Shaping a nanobody against a pyruvate/ketoisovalerate oxidoreductase domain

The surface this nanobody covered was made of two helical stretches and the edge of a neighbouring strand. One helix offered a tryptophan and a greasy patch, the other a mix of charged and aromatic side chains, and the strand its exposed backbone. The target was a pyruvate/ketoisovalerate oxidoreductase catalytic domain-containing protein, possibly just one domain of it. Every structure and binding effect below is a plausible prediction, and none was measured.

Target sequence: MNIRFTGFGGQGIILSGVIYGWAAILDNKNAIQTQSYGSSARGGACKCDVIIQDSYIYELVPSGNDILVAFSQPAFEKYKKSLIKNGLLFYDSDLVNIDKFDAESYSISATDIAFKEFGQKLFANIIMLGFLNAKTSIINPEAIEESIRHYVPSKFADTNIKAFKLGMKLN

Starting nanobody: QVQLQESGGGLVQAGGSLRLSCVASGRIPDDAIMVWFRQAPGKERKFVAAIEEGKAVYAESVKGRFTISRDNAKNTVHLQMNSLKPEDTAVYYCHSNNFESGESYWGKGTQVTVSS

Structure prediction before any mutation:
Amino acid sequence: MNIRFTGFGGQGIILSGVIYGWAAILDNKNAIQTQSYGSSARGGACKCDVIIQDSYIYELVPSGNDILVAFSQPAFEKYKKSLIKNGLLFYDSDLVNIDKFDAESYSISATDIAFKEFGQKLFANIIMLGFLNAKTSIINPEAIEESIRHYVPSKFADTNIKAFKLGMKLN
Amino acid sequence: QVQLQESGGGLVQAGGSLRLSCVASGRIPDDAIMVWFRQAPGKERKFVAAIEEGKAVYAESVKGRFTISRDNAKNTVHLQMNSLKPEDTAVYYCHSNNFESGESYWGKGTQVTVSS
């Protein structure tokens, strides 16, 4: 399973990928993540790739993504061709329009929900992570909760776990 | 290329303590994730404790009883297990994972048996 999280810097793209990959290791899987900062001169698209599988990972740079997560229109346009045939697109419908893109896709208004429920857009990435994992069942949710506690400051951990659980309940 | 070797397992009565050690045959990067898993008979292998750059997390079932620690100078990870219960009976595995390289190593495991 090869997953690409992408969007702008500051949207927690790297954090989402690191949380998910670390959770996979706690869930008795192998995981690799790679990070890339977008060039600011090119619109600042950011990505984090996570490979998750039950066996040892020999292919460090796979040819495409099984899942693409998009949090900005420029990142979607930049990376949409990396999605394999029959791959899944997840996107924040507040920030991305996928008009004329032929893929199985799932969306939520993650930014609006984050702002309404928690007062901050920052939680949109964690809400999306919950939604993605509920749709795909890749990782045991308890492992993701422990990964959140590991990576986020302790004073924000409970709020991020609530955001994750909210995301898991969305349609 | 790196080999992990667990030691310190054995038979202990409920309420007792054991200290597990995992020694690596080669250098493990300081930012590698070191994990203890355990597998009870007929069950899936499950997370017990992990440490990365001095930050530790624990499975809910062992919080307050188990402590993971790492000695980078000796390439060693420890699991101090206190207040042991019969449900802690399992083979305990040491695991190392490097996120950036994809290098992943497993020990052969050490048996812990807690009698009532």
């Amino acid at each position: 399973m090869n997953i690409r999280f992408t969007g702008f810097g500051g949207q927690g793209i790297i954090l989402s990928g690191v949380i998910y990959g670390w959770a996979a290791i706690l869930d008795n899987k192998n995981a690799i993540q790679t990070q890339s900062y977008g060039s600011s001169a090119r619109g600042g698209a950011c990505k984090c790739d996570v490979i998750i599988q039950d066996s040892y990972i020999y292919e460090l740079v796979p040819s495409g993504n099984d899942i693409l997560v998009a949090f900005s229109q420029p990142a979607f346009e930049k990376y949409k061709k990396s999605l394999i045939k029959n791959g899944l697109l997840f996107y924040d419908s507040d920030l991305v329009n996928i008009d004329k893109f032929d893929a199985e896709s799932y969306s939520i208004s993650a930014t609006d929900i984050a702002f309404k429920e928690f007062g901050q857009k920052l939680f949109a990435n964690i809400i999306m992570l919950g939604f993605l994992n509920a749709k795909t069942s890749i990782i045991n949710p308890e492992a993701i909760e422990e990964s959140i506690r590991h990576y986020v400051p302790s004073k924000f951990a409970d709020t991020n776990i609530k955001a994750f659980k909210l995301g898991m309940k969305l349609n | 290329q790196v080999q992990l070797q667990e030691s310190g397992g054995g038979l202990v009565q409920a309420g007792g303590s054991l200290r597990l050690s995992c020694v690596a045959s080669g250098r493990i990067p300081d930012d590698a994730i070191m994990v203890w898993f355990r597998q009870a008979p007929g069950k899936e292998r499950k997370f017990v404790a992990a440490i990365e750059e001095g930050k530790a997390v624990y499975a809910e079932s062992v919080k307050g009883r188990f402590t993971i620690s790492r000695d980078n100078a000796k390439n060693t990870v420890h699991l101090q297990m206190n207040s042991l219960k019969p449900e802690d009976t399992a083979v305990y595995y040491c695991h190392s994972n490097n996120f950036e390289s994809g290098e992943s190593y497993w020990g052969k495991g050490t048996q812990v048996t807690v009698s009532s």

Residues are numbered sequentially along each chain, with no antibody scheme. At the start, the binder's CDR1 and CDR2 gathered around target W22, its framework met target L26, N28 and E146, and its CDR3 lay across target I25 and the strand from N30 to Q33. Each round made substitutions in the current lead and was compared with it.

The first round, A32I + E100F, was predicted to improve binding greatly. In CDR3, the glutamate had only grazed target I32 and Q33, whereas the phenylalanine rested against Q33. Binder position 32, in CDR1, had no stable target contact before or after. The gain could have come from the new ring, the lost charge or an indirect effect on CDR1. This variant became the current lead.

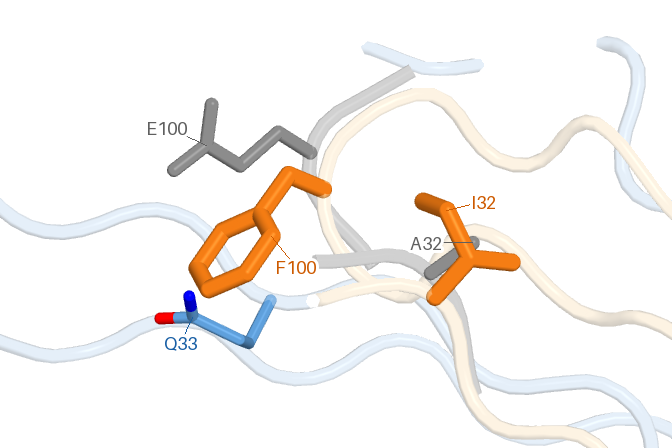
A32I + E100F near target Q33, with old side chains in gray, new ones in orange and target residues in blue. The close-ups each come from a single predicted structure, whose polar contacts are dashed; the description keeps to bonds found in a majority of the models.

Next came E52Q + E53N in CDR2, and the predicted effect was strongly positive. Q52 kept the glutamate's hydrogen bonds to target W22 and H150 and still lay against W22, while position 53 made no lasting contact in either form. Binder F47 also reached target E146. Shedding negative charge may have suited a surface carrying E142 and E146, though neither substitution was tested alone. Both were carried forward.

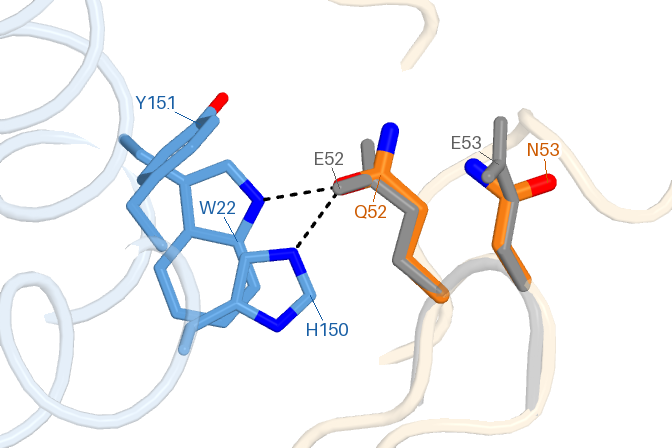
E52Q + E53N with target W22, H150 and Y151.

F99M + S104M, both in CDR3, was predicted to be highly damaging. F99 had nestled among target V18, G21, W22, I25, A31, I32 and Q33. Methionine preserved the backbone hydrogen bond to Q33 but lost V18, A31 and I32, perhaps because a slim chain filled the site less well than a ring. M104 traded the serine's hydrogen bond to target N30 for packing against N30 and Y56.

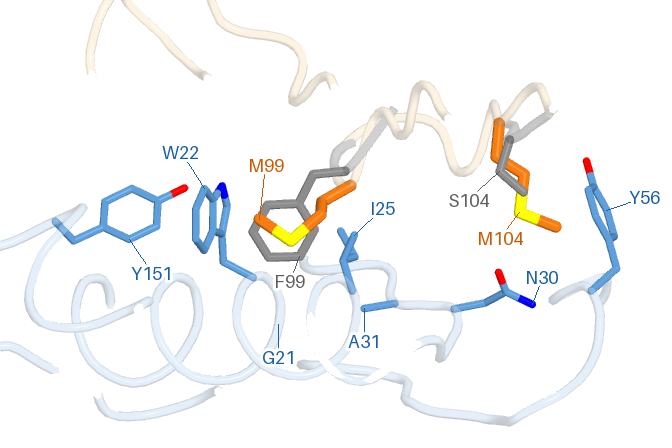
F99M + S104M with target G21, W22, I25, N30, A31, Y56 and Y151.

N97Q, on its own in CDR3, was predicted to be advantageous. Like asparagine, glutamine leaned on target I25, but it also hydrogen-bonded to the backbone of target K29 and A31. The extra methylene probably brought the amide within reach of those groups. Binder I33 regained contact with I25 too, and the variant took over as the current lead.

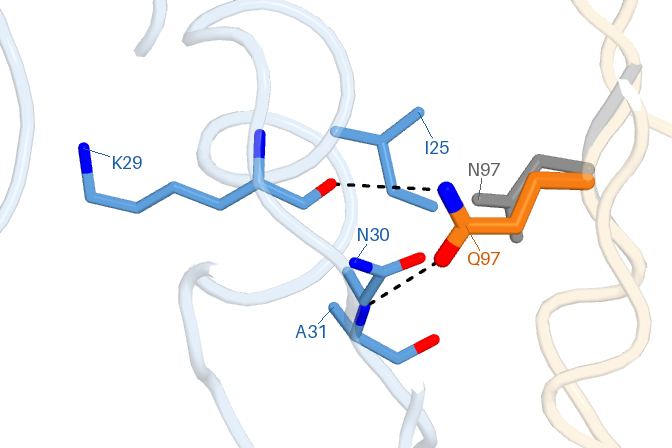
N97Q with target I25, K29, N30 and A31.

For A50V + Q52V in CDR2, the predicted effect was strongly negative. The variant could not be placed reliably on the target, so its contacts were unknown. In the lead, A50 just brushed target W22 and L26, and Q52 hydrogen-bonded to W22 and H150. A valine side chain cannot make those bonds, and added bulk at position 50 may have crowded the helix.

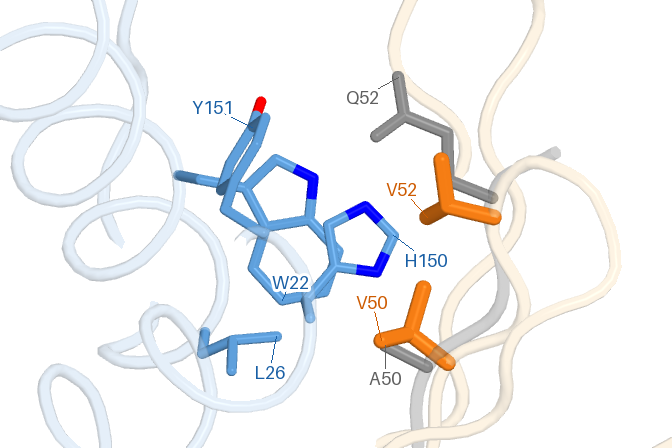
A50V + Q52V laid onto the earlier design's pose, with target W22, L26, H150 and Y151.

K55I + Q97F was predicted to impair binding severely, again leaving the binding mode uncertain. In CDR2, K55 had lain along target H150 and hydrogen-bonded to its backbone, much as Q97 bonded to the backbone of K29 and A31. Both replacements were hydrophobic, so either could have left those backbone groups without a partner.

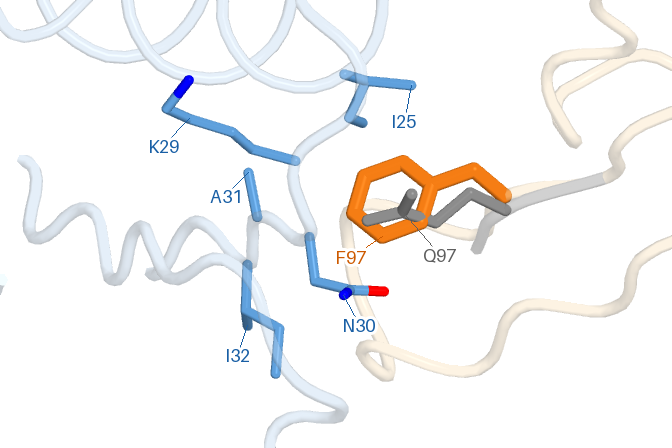
Q97F laid onto the earlier design's pose, with target I25, K29, N30, A31 and I32.

The following round paired CDR1 and CDR3 in I33Y + F99L, with a large negative predicted effect. Tyrosine gave up the isoleucine's contact with target I25 and formed hydrogen bonds to W22, H150 and Y151, but binder Q52 lost its own bond to W22. The tyrosine may therefore have competed for an occupied site. L99, meanwhile, fell short of target V18 and W22.

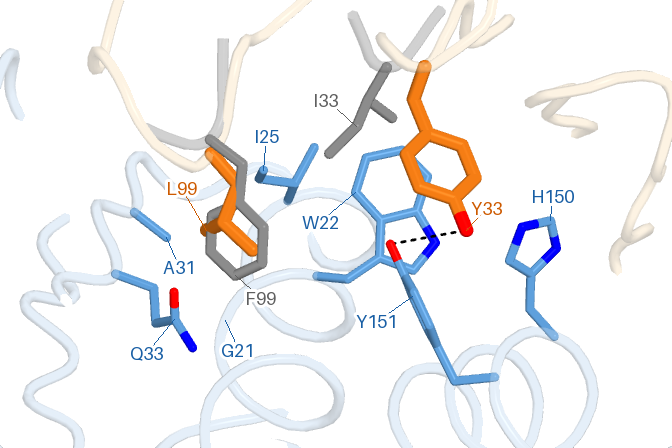
I33Y + F99L with target G21, W22, I25, A31, Q33, H150 and Y151.

Y58W + S101I was predicted to be tolerated, with no real change in binding. Position 58 in CDR2 only skimmed target E146 with either ring, and position 101 in CDR3 stayed at the fringe of target I32 and L60. The extra hydrophobic bulk apparently found nothing to grip, and the current lead stood.

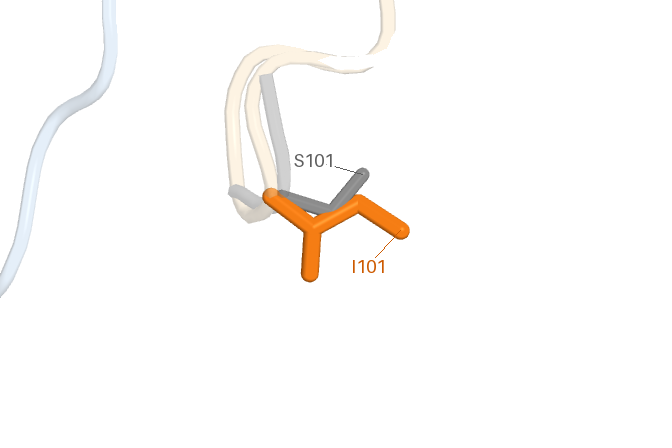
S101I, with no target residue close enough to be drawn.

Y58N + N98T was predicted to be very damaging. N58 was as marginal to target E146 as the tyrosine had been, and in CDR3, T98 lost the asparagine's faint touch on target A31. These small contact changes did not explain so large a drop.

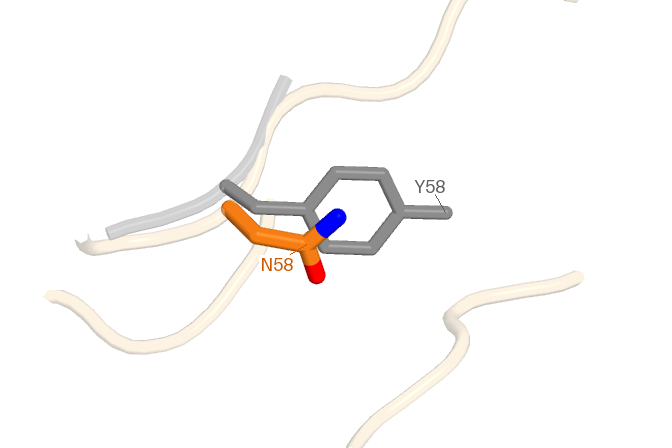
Y58N, with no target residue close enough to be drawn.

Tried alone, F99L was predicted to impair binding. Leucine held the backbone hydrogen bond to target Q33 and most of the ring's neighbours, but missed W22, and binder V35 came away from target L26. Hydrophobicity evidently needed the ring's size and shape as well. The loss was smaller than with I33Y + F99L, suggesting that the tyrosine had carried its own cost.

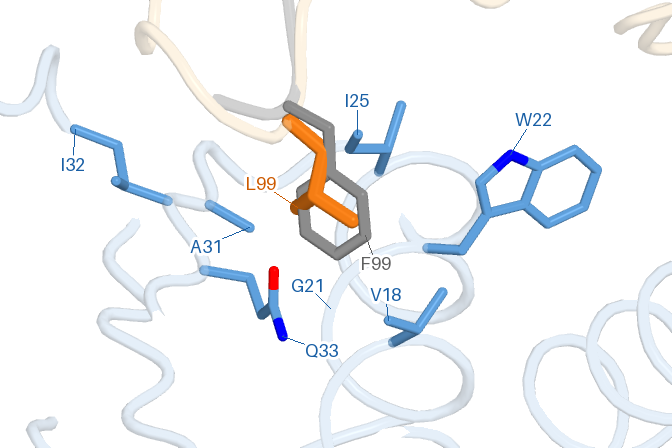
F99L with target V18, G21, W22, I25, A31, I32 and Q33.

The predicted effect of Q97I was sharply negative, and no dependable arrangement of the complex emerged. Isoleucine might seem a natural neighbour for target I25, but its side chain could not replace the glutamine's hydrogen bonds to the K29 and A31 backbone. With the N97Q and Q97F results, this pointed to a need for both polarity and reach.

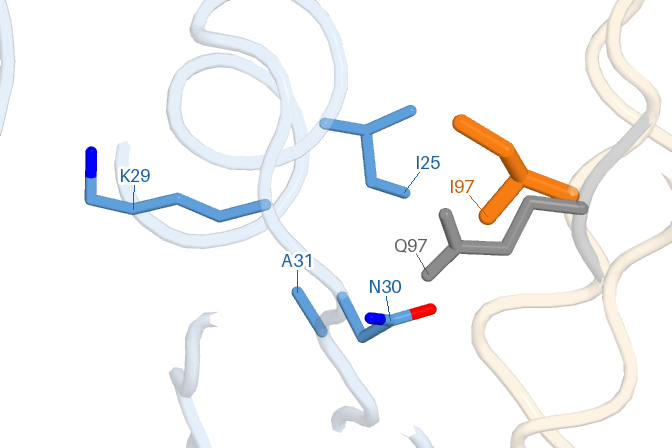
Q97I laid onto the earlier design's pose, with target I25, K29, N30 and A31.

F100S had an essentially neutral predicted effect. Serine gave up the ring's packing against target Q33 and barely reached I32 and Q33. The ring thus seemed dispensable, and the first round's gain more likely came from removing the glutamate or from A32I. The current lead kept F100.

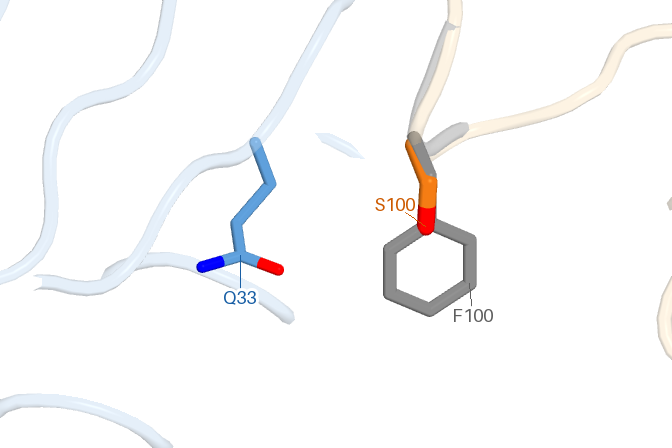
F100S with target Q33.

Y58K + N98I was predicted to impair binding heavily. Despite its positive charge, K58 formed no salt bridge with target E146 and remained peripheral, while I98 had no consistent target contact. Binder F99 lost target W22 and binder V35 lost target L26, hinting at a shift in how the nanobody sat.

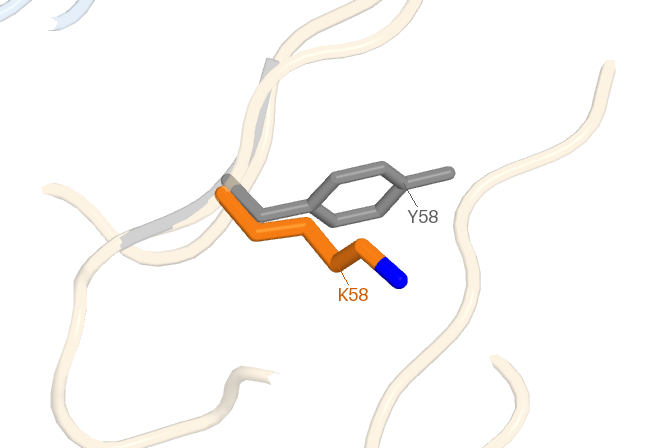
Y58K, with no target residue close enough to be drawn.

N98M + G102Y, both in CDR3, was also predicted to be severely damaging. No trustworthy placement was found. In the lead, N98 had lightly touched target A31, and G102 had just reached target I32 and Y56. A tyrosine in place of glycine could have clashed there or restricted the loop, but its effect could not be separated from that of N98M.

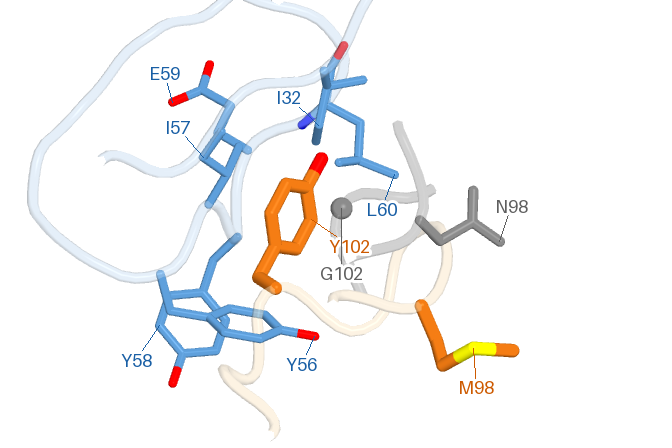
N98M + G102Y laid onto the earlier design's pose, with target I32, Y56, I57, Y58, E59 and L60.

With N98V alone, the predicted effect was negative. Valine lost the glancing contact with target A31, and neighbouring F99 slipped away from target W22 and I32. Every variant that replaced N98 had fared worse, so the asparagine may have helped shape the loop that presented F99.

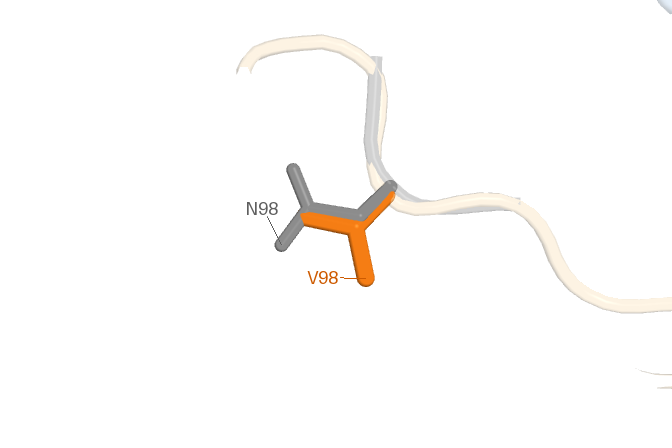
N98V, with no target residue close enough to be drawn.

Q52N + F99K was predicted to impair binding drastically, and the complex could not be modelled with confidence. The shorter amide at position 52 may have been unable to reach target W22 and H150. Lysine at position 99 would have put a charge into the largely nonpolar site that the ring had filled.

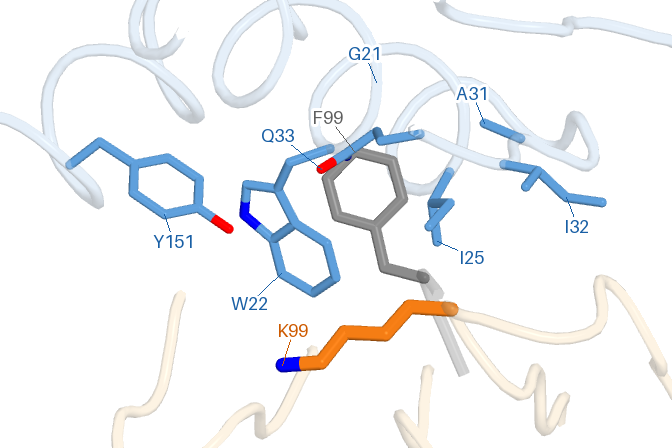
F99K with target G21, W22, I25, A31, I32, Q33 and Y151.

The best design overall was the lead from the fourth round, carrying A32I + E52Q + E53N + N97Q + E100F. It had a confidently modelled interface and was predicted to bind far better than the starting nanobody.

Final nanobody: QVQLQESGGGLVQAGGSLRLSCVASGRIPDDIIMVWFRQAPGKERKFVAAIQNGKAVYAESVKGRFTISRDNAKNTVHLQMNSLKPEDTAVYYCHSQNFFSGESYWGKGTQVTVSS

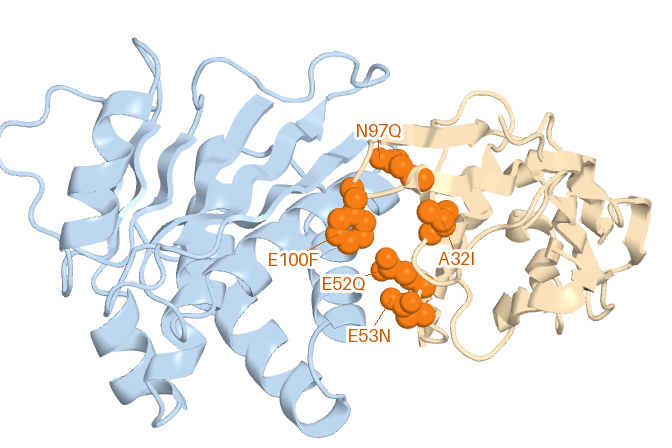
The whole final complex, with the target in pale blue, the binder in pale orange and side chains that differ from the start as orange spheres.

For this target, the predictions favored phenylalanine at binder position 99, seated among target G21, W22, I25 and the strand, with its backbone bonded to Q33. They favored glutamine at 97 to reach the target's K29 and A31 backbone, and asparagine at 98, seemingly to support the loop. Around target W22 and H150, the preferred combination was a neutral glutamine at 52, isoleucine at 33, alanine at 50 and lysine at 55, although these were only varied in pairs. Binder V35, F37 and F47 covered target L26, R45 bonded to target N28 and K63 formed a salt bridge with target E146, none of them tested by substitution.

Binder positions 100 and 101 looked permissive, and 58 accepted another aromatic ring. The predictions argued against smaller or charged replacements for F99, against replacing N98, against a bulky tyrosine at 33, and against hydrophobic side chains where an amide was hydrogen-bonding to the target.